Substitutions in a nanobody modelled against an anti-sigma-factor antagonist

The target was an anti-sigma-factor antagonist from Sphaerotilaceae, and the sequence used may represent a single domain of the protein.

Target sequence: MSHVFDLPGELTIFSAAETRTALLAWLGGLPAEPEQPIELDAGQVLDIDGAGVQLLCAFSALMSRQDRAWRLVSPGDTLIQRCRTAGLSAWIDRHAGPAGTEALS

The site was mostly helical. One stretch supplied Ala17, Glu18, Arg20, Thr21, Ala22, Leu24, Ala25, Leu27, Gly28 and Gly29, with helical Leu62 and Gln66 and the loop residues Met1 and Ser2 completing the surface. The binder was a nanobody (VHH) of 116 residues, numbered sequentially along its chain rather than by an antibody convention.

Starting nanobody: QVQLQESGGGLVQAGGSLRLSCVASGRIFSTDIMVWFRQAPGKERKFVAAIQEDVDTEAESVKGRFTISRDNAKNTVHLQMNSLKPEDTAVYYCHSLTEDLEDGYWGKGTQVTVSS

Modelled complex:
């Protein structure tokens, strides 16, 4: 059983701070020894800008510092294209790979 | 160490309001995330609302009905619960955690029961 956080439809400068606060609060409530990886469900993300990309990168860095496995699930074309434009093609492939690769075109 | 004590729970009719308080007995920084969780019988603990500095957010199921706020001078966090529904019945827990998630503290919880 995985731990899933649903990313909002808007992941932009206007929503990133609230999303970050909700995400950190949610992480703090997880069981002390989770057996399953954390999943960020990006299936509803319709709009993302540089602040949204920065949020995802900061989350990734936090997980790495805490040695916690995680995946980006169901990223749509908009999110993938924003990451690619930001020079993060390898990053998006790595984190969306095993669970989300079928969404790439 | 930080100790958290919730208060303000009780029995209320559907459509009513309650105001929960959480008092911390240790140092809380504005960068710490203060969170309300709730746990209904037989269910997992679920996120309700969080506040960090001047940024607050609420779960979609309570947005527009619940409002989180903090009073740093009194080391207190509040949850204003309006338009209560029977599905809001749960034990409500206050949680304090540092931004790096290295330290976290839980209160004992306060029961909220909403009768139809």
């Amino acid at each position: 059983m995985s731990h899933v956080f649903d990313l909002p439809g808007e992941l932009t400068i206007f929503s990133a701070a609230e999303t970050r606060t909700a995400l950190l609060a949610w992480l703090g409530g997880l069981p002390a020894e989770p057996e399953q990886p954390i999943e960020l469900d990006a299936g509803q993300v319709l709009d993302i800008d540089g602040a949204g990309v920065q949020l995802l990168c900061a989350f990734s860095a936090l997980m790495s510092r805490q040695d916690r496995a995680w995946r980006l699930v169901s990223p749509g074309d908009t999110l993938i294209q924003r990451c690619r434009t930001a020079g993060l093609s390898a990053w998006i492939d790595r984190h969306a790979g095993p669970a989300g690769t079928e969404a790439l075109s | 160490q930080v100790q958290l004590q919730e208060s303000g729970g009780g029995l209320v009719q559907a459509g009513g309001s309650l105001r929960l308080s959480c008092v911390a007995s240790g140092r809380i920084f504005s960068t710490d995330i203060m969170v309300w969780f709730r746990q209904a019988p037989g269910k997992e603990r679920k996120f309700v609302a969080a506040i960090q500095e001047d940024v607050d957010t609420e779960a979609e199921s309570v947005k527009g009905r619940f409002t989180i706020s903090r009073d740093n001078a009194k080391n207190t966090v509040h949850l204003q619960m309006n338009s209560l529904k029977p599905e809001d019945t749960a034990v409500y827990y206050c949680h304090s955690l540092t931004e790096d998630l290295e330290d976290g503290y839980w209160g004992k919880g306060t029961q909220v029961t909403v009768s139809s």

All structures and outcomes here came from computation, and no affinity was measured. A script chose the substitutions, and each step was built on and compared with the best design so far, called the incumbent.

In the starting model, the binder's Ile33 in CDR1 rested against target Leu24 and Ala25. Val35 and framework Phe47 also met Ala25, while framework Phe37 and Trp106 covered Gly29. From CDR2, Gln52 hydrogen-bonded to target Arg20, and Val55 and Thr57 lay along the helix from Ala17 to Ala22. In CDR3, His95 bonded to the backbone of target Gly28, Leu97 lay over that glycine, Glu99 formed a salt bridge with Arg20, the backbone of Asp100 bonded to Gln66, and Leu101 sat against Leu27.

Step 1, p.Gln52Asn in CDR2, left predicted binding essentially unchanged. Glutamine had hydrogen-bonded to target Arg20, whereas asparagine, one carbon shorter, bonded to Thr21. The binder's Val55 gained contact with Thr21 and its Ile33 lost contact with Ala25. One polar partner apparently served about as well as the other, and the starting design remained the incumbent.

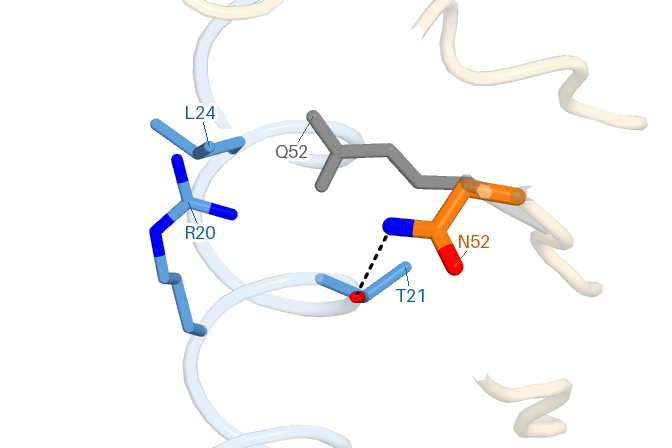
Close-up of p.Gln52Asn near target Arg20, Thr21 and Leu24, with the old side chain in gray, the new one in orange and target residues in blue. Only one of the repeated predictions is pictured each time, with dashes for its possible hydrogen bonds; some don't hold up in repeat predictions, and the text doesn't count them.

Step 2 made p.Glu99Ile + p.Leu101Gly in CDR3 and was predicted to weaken binding severely. The variant could not be placed reliably on the target. Isoleucine lacked the charge that had paired Glu99 with target Arg20, and glycine left no side chain to cover Leu27. Either loss could have mattered, and the pair was discarded.

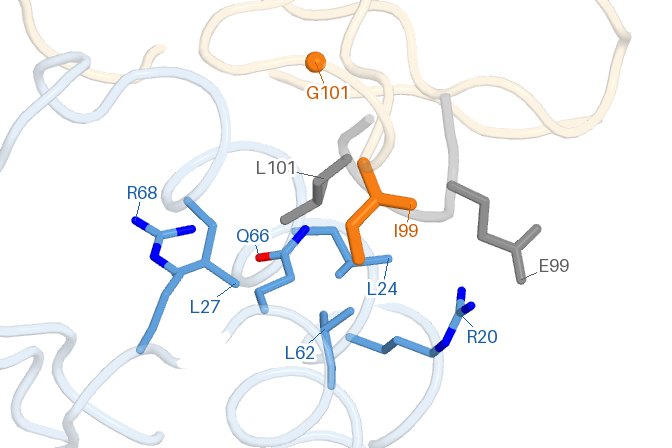
The p.Glu99Ile + p.Leu101Gly variant laid onto the incumbent's pose, near target Arg20, Leu24, Leu27, Leu62 and Gln66.

Step 3, p.Glu99Leu + p.Leu101Gln, was predicted to weaken binding greatly. Again the model settled on no trustworthy arrangement. The salt bridge to target Arg20 was no longer possible, and a polar amide replaced the hydrocarbon that had faced Leu27. The two effects could not be separated, and neither substitution was kept.

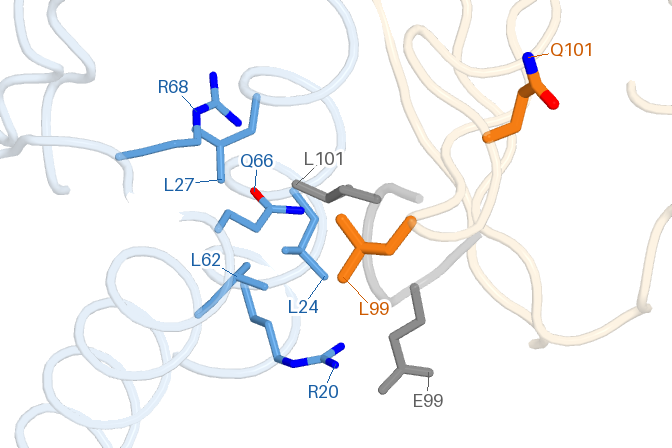
The p.Glu99Leu + p.Leu101Gln variant overlaid on the incumbent's pose, beside target Arg20, Leu24, Leu27, Leu62 and Gln66.

In step 4, p.Ala50His in CDR2 brought a steep fall in predicted binding. Alanine had only grazed target Thr21 and Ala25, yet with histidine the position of the nanobody became uncertain. The likely inference was that the methyl group occupied a tight space against the helix, with no room for a ring. Ala50 stayed.

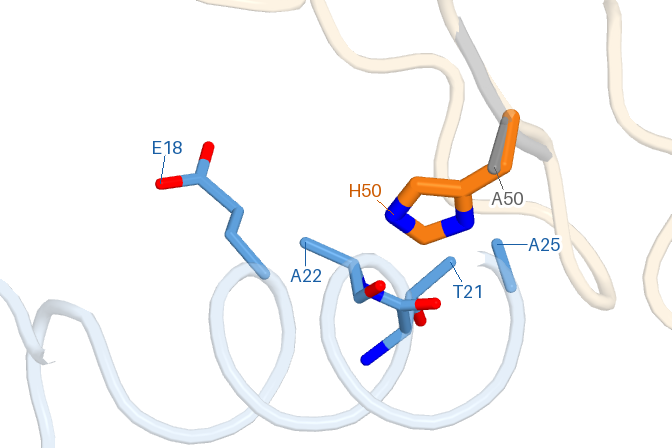
The p.Ala50His variant placed on the incumbent's pose, facing target Glu18, Thr21, Ala22 and Ala25.

Step 5 tested p.Ile51His, the next position in CDR2, and predicted binding stayed about level. Isoleucine had brushed target Thr21, while histidine made no lasting contact, and the binder's Gln52 picked up a hydrogen bond to Thr21. Position 51 seemed to contribute little directly to the interface. The incumbent was retained.

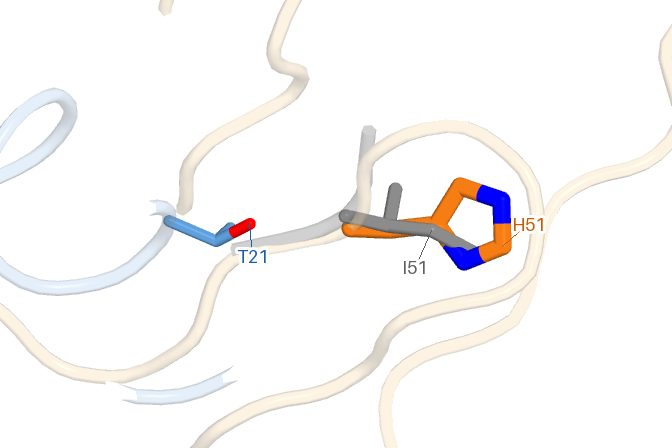
Close-up of p.Ile51His with target Thr21.

Step 6, p.Leu101Asp in CDR3, was predicted to weaken binding sharply. Where leucine had nestled against target Leu27, aspartate made only glancing contact with Leu27, Gly28 and Gln66. A new hydrogen bond from the binder's Arg45 to the backbone of Gly29 did not compensate. This substitution isolated position 101 and suggested that a short, charged side chain was a poor match for the nonpolar patch. It was rejected.

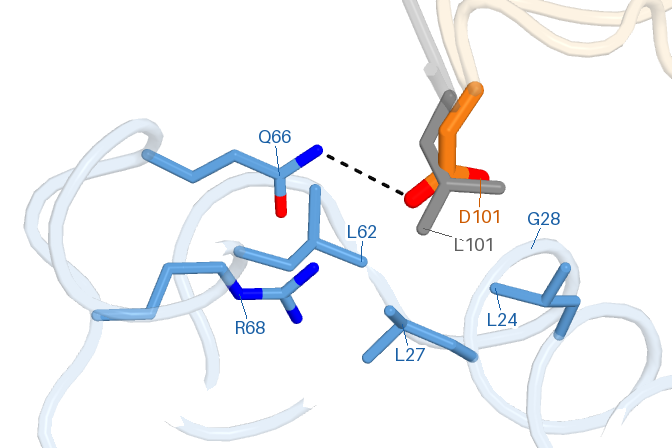
Close-up of p.Leu101Asp among target Leu24, Leu27, Gly28, Leu62, Gln66 and Arg68.

Step 7 introduced p.Thr57Val + p.Glu58Tyr in CDR2, a pair predicted to strengthen binding. Valine, shaped like threonine but with a methyl in place of the hydroxyl, kept the contacts with target Thr21 and Ala22 and added Glu18. Neither residue at position 58 touched the target consistently. Elsewhere, the binder's Gln52 gained a hydrogen bond to Thr21 and the backbone of Leu101 gained one to Gln66. Closer nonpolar packing at 57 was a plausible explanation, although an indirect effect of Tyr58 could not be excluded. Both substitutions entered the incumbent.

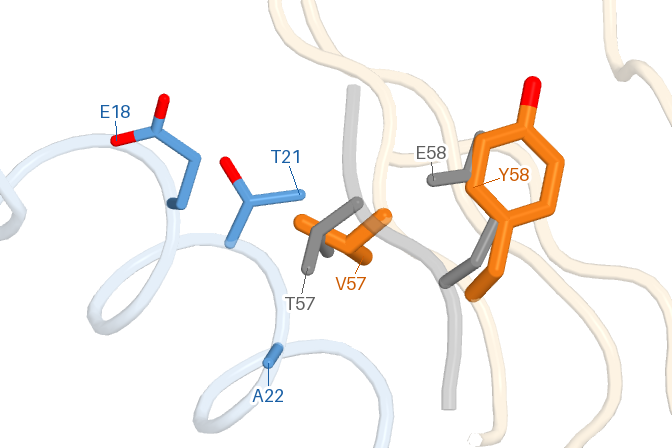
Close-up of p.Thr57Val + p.Glu58Tyr alongside target Glu18, Thr21 and Ala22.

For step 8, p.Ile33Ala + p.Asp100Ser, the prediction was much weaker binding. No dependable complex emerged. In CDR1, alanine removed most of the side chain that had covered target Leu24 and Ala25. In CDR3, Asp100 had lain only lightly against Leu62 and Gln66. Lost packing at 33 was the more obvious suspect, but the aspartate might also have supported its loop. The pair was dropped.

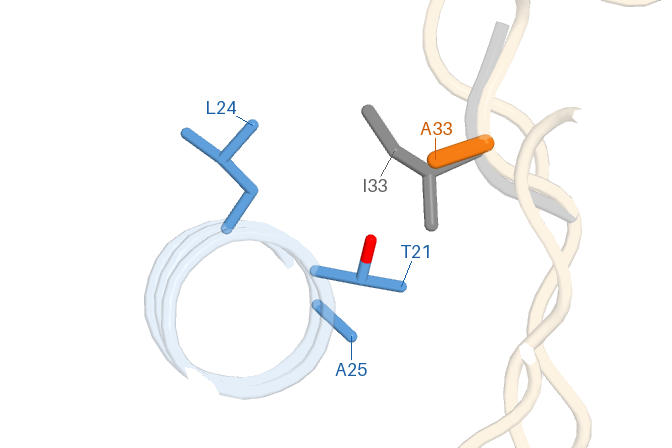
The p.Ile33Ala substitution, with the variant laid onto the incumbent's pose near target Thr21, Leu24 and Ala25.

Step 9, p.Val55Asn + p.Val57Arg in CDR2, was predicted to weaken binding drastically. The two valines had together covered target Ala17, Glu18, Thr21 and Ala22, and their replacements gave no reliable docking. Arginine might in principle have paired with Glu18, but this shallow surface appeared to prefer compact side chains to a polar amide and a long cation. Both valines were kept.

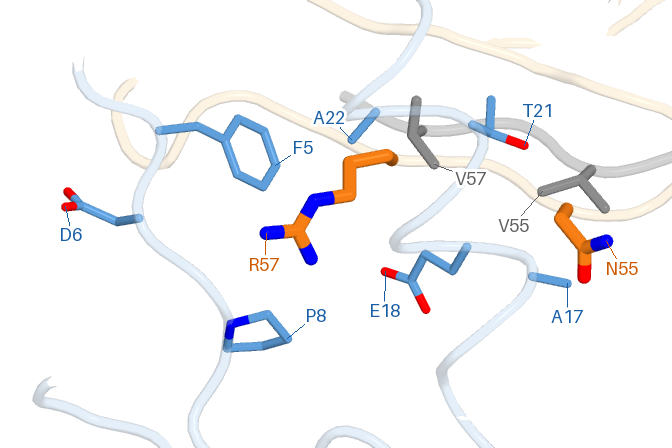
Close-up of p.Val55Asn + p.Val57Arg with target residues including Ala17, Glu18, Thr21 and Ala22.

With step 10, p.Gly104Gln in CDR3, predicted binding strengthened. Glycine had made no persistent contact, and glutamine only skimmed target Gly28. The binder's Glu102 gained a hydrogen bond to Gln66, while the backbone of Leu101 lost its bond to that residue and Leu97 loosened from Gly28. These exchanges did not clearly explain the gain, though replacing a flexible glycine may have steadied the loop. Gln104 was carried forward.

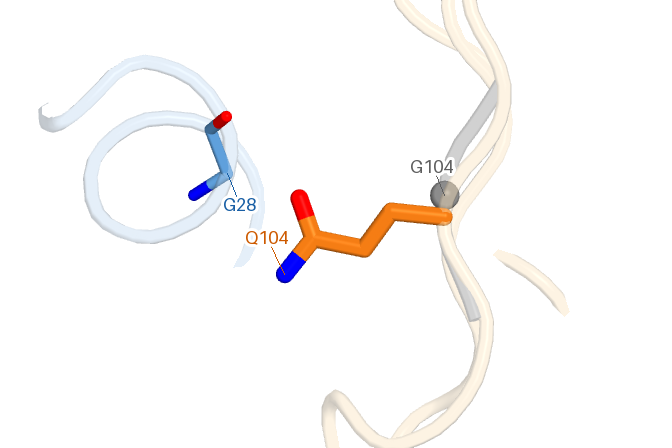
Close-up of p.Gly104Gln next to target Gly28.

Step 11 made p.Leu101Phe, which was predicted to weaken binding by a wide margin. Leucine in this incumbent met target Leu27, Leu62 and Gln66. Phenylalanine met all of them and Leu24 as well, but the hydrogen bonds to Gln66 from the binder's Asp100 backbone and Glu102 both disappeared. The larger ring probably displaced the loop, so that wider nonpolar contact came at the expense of neighbouring polar bonds. Leu101 was retained.

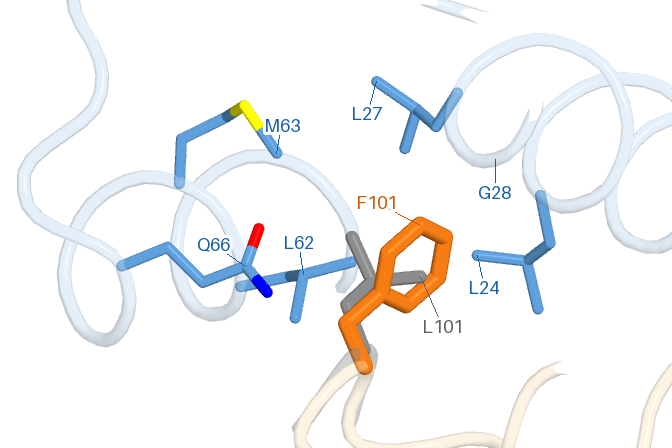
Close-up of p.Leu101Phe surrounded by target Leu24, Leu27, Gly28, Leu62, Met63 and Gln66.

Step 12 combined p.Phe29Tyr + p.Ile33Val + p.Leu97His and was predicted to strengthen binding. In CDR1, position 29 had no regular target contact before or after, and Val33 preserved the packing against target Leu24 and Ala25. In CDR3, Leu97 had been only marginally in touch with Leu24 and Gly28, whereas histidine lay against both and hydrogen-bonded to the Leu24 backbone. Glycine leaves the surrounding backbone accessible, which could suit a flat ring able to donate a hydrogen bond. His97 was the most visible change but was not tested alone. All three substitutions joined the incumbent.

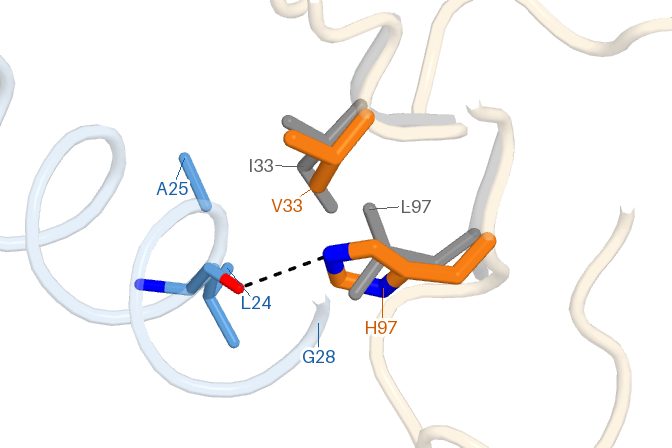
Close-up of p.Ile33Val + p.Leu97His against target Leu24, Ala25 and Gly28.

Step 13, p.Val33Ile + p.Glu99Thr + p.Leu101Tyr, produced a large loss in predicted binding. Isoleucine at 33 met target Leu24 and Ala25 just as valine had. Threonine at 99 gave up the Arg20 salt bridge and merely brushed Leu62. Tyrosine at 101 bonded to the Leu24 backbone and spread over Leu27, Gly28, Leu62 and Gln66, but the binder's Glu102 lost its bond to Gln66 and Phe37 lost contact with Met1. As with phenylalanine, a ring at 101 seemed to disturb its neighbours, although the missing salt bridge could also have contributed. The incumbent stood.

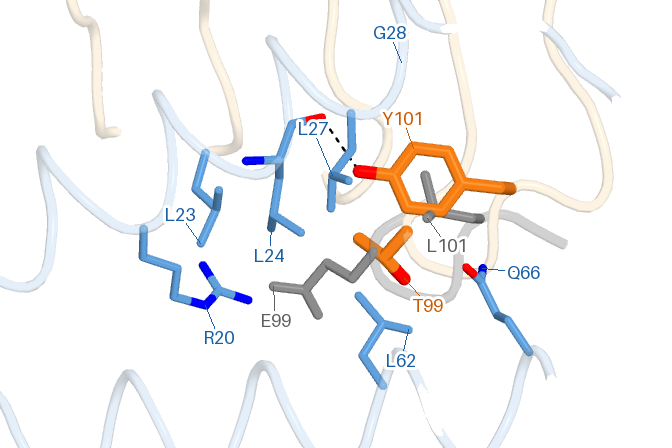
Close-up of p.Glu99Thr + p.Leu101Tyr with target residues including Arg20, Leu24, Leu27, Leu62 and Gln66.

Step 14 tried p.Gln52Leu + p.Val55Leu + p.Leu101Asn, and binding was predicted to weaken substantially. Leu52 touched target Thr21 but could not reproduce the hydrogen bonds of glutamine to Arg20 and Thr21. Leu55 kept Ala17 and lost Glu18. Asn101 made only faint contact with Leu27, Gly28, Gln66 and Arg68, much as aspartate had, and the bond from the binder's Glu102 to Gln66 vanished. With losses at every substituted position, no single cause could be assigned, and none of the three was kept.

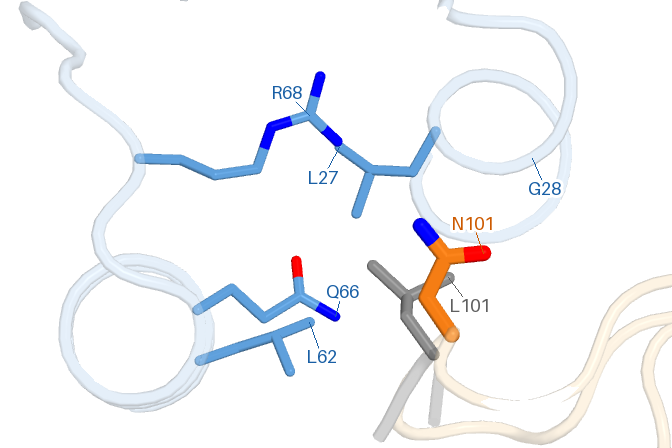
Close-up of p.Leu101Asn near target Leu27, Gly28, Leu62, Gln66 and Arg68.

Predicted binding weakened severely in step 15, p.Val33Glu + p.His97Asn + p.Glu102Phe. The model could not locate the nanobody with confidence. Glutamate put a charge where valine had faced target Leu24 and Ala25, asparagine removed the ring lying over Leu24 and Gly28, and phenylalanine could not supply the side-chain hydrogen bond to Gln66. Any of these might have been responsible, and the variant was set aside.

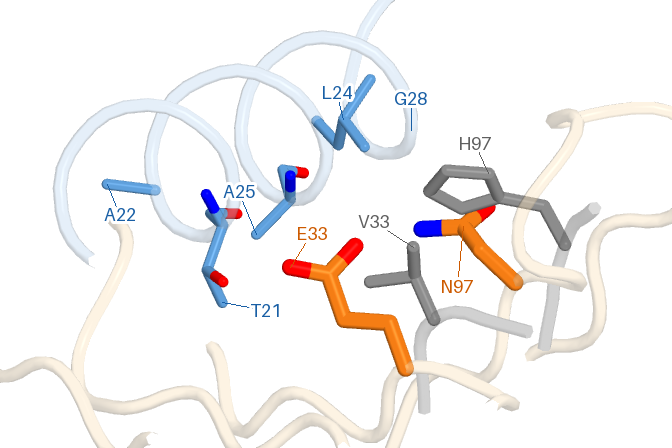
The p.Val33Glu + p.His97Asn substitutions beside target Thr21, Ala22, Leu24, Ala25 and Gly28.

Step 16, p.Val33Met in CDR1, was predicted to weaken binding. Methionine kept the contacts with target Leu24 and Ala25 and extended to Thr21, while the binder's Gln52 lost its hydrogen bond to that threonine. The longer, flexible side chain may have intruded on space that Gln52 used. Val33 remained in the incumbent.

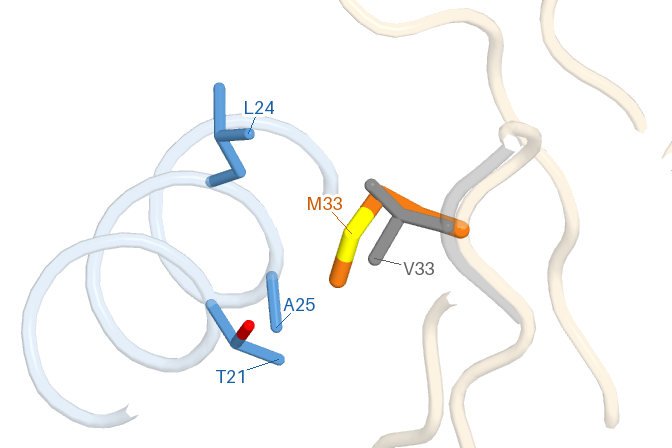
Close-up of p.Val33Met with target Thr21, Leu24 and Ala25.

The best design overall was the one from step 12, carrying p.Phe29Tyr + p.Ile33Val + p.Thr57Val + p.Glu58Tyr + p.Leu97His + p.Gly104Gln. It was predicted to bind far more strongly than the starting nanobody, and its interface was modelled with confidence.

Final nanobody: QVQLQESGGGLVQAGGSLRLSCVASGRIYSTDVMVWFRQAPGKERKFVAAIQEDVDVYAESVKGRFTISRDNAKNTVHLQMNSLKPEDTAVYYCHSHTEDLEDQYWGKGTQVTVSS

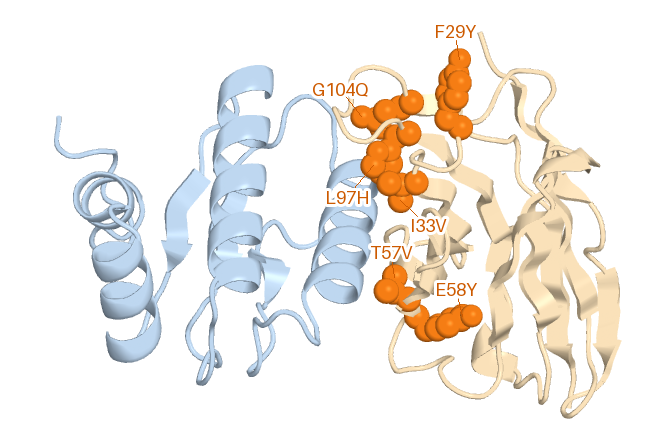
The whole final complex, with the target in pale blue, the binder in pale orange and the side chains that differ from the start as orange spheres.

The predictions favored compact nonpolar side chains along the target helix: valine or isoleucine at binder position 33 over Leu24 and Ala25, valines at 55 and 57 between Ala17 and Ala22, and a small residue at 50. Val35 and Phe47 completed the cover of Ala25, and Phe37 met Met1 and Gly29. Leucine was preferred at 101, against target Leu27 and Gln66, since every variant with a smaller, polar or aromatic residue there fared far worse.

Around this packing, the favored design placed polar groups with definite partners: an amide at 52 for target Arg20 or Thr21, histidines at 95 and 97 for the backbone of Gly28 and Leu24, Glu44 for the backbone of Met1, and the Asp100 backbone and Glu102 for Gln66. Glu99 paired with Arg20, though it was never substituted alone. Gln104 was favored over glycine despite making little contact. The predictions argued against charge on the nonpolar patches, bulk at 50, and larger side chains at 33 or 101 that touched more of the target while costing their neighbours hydrogen bonds.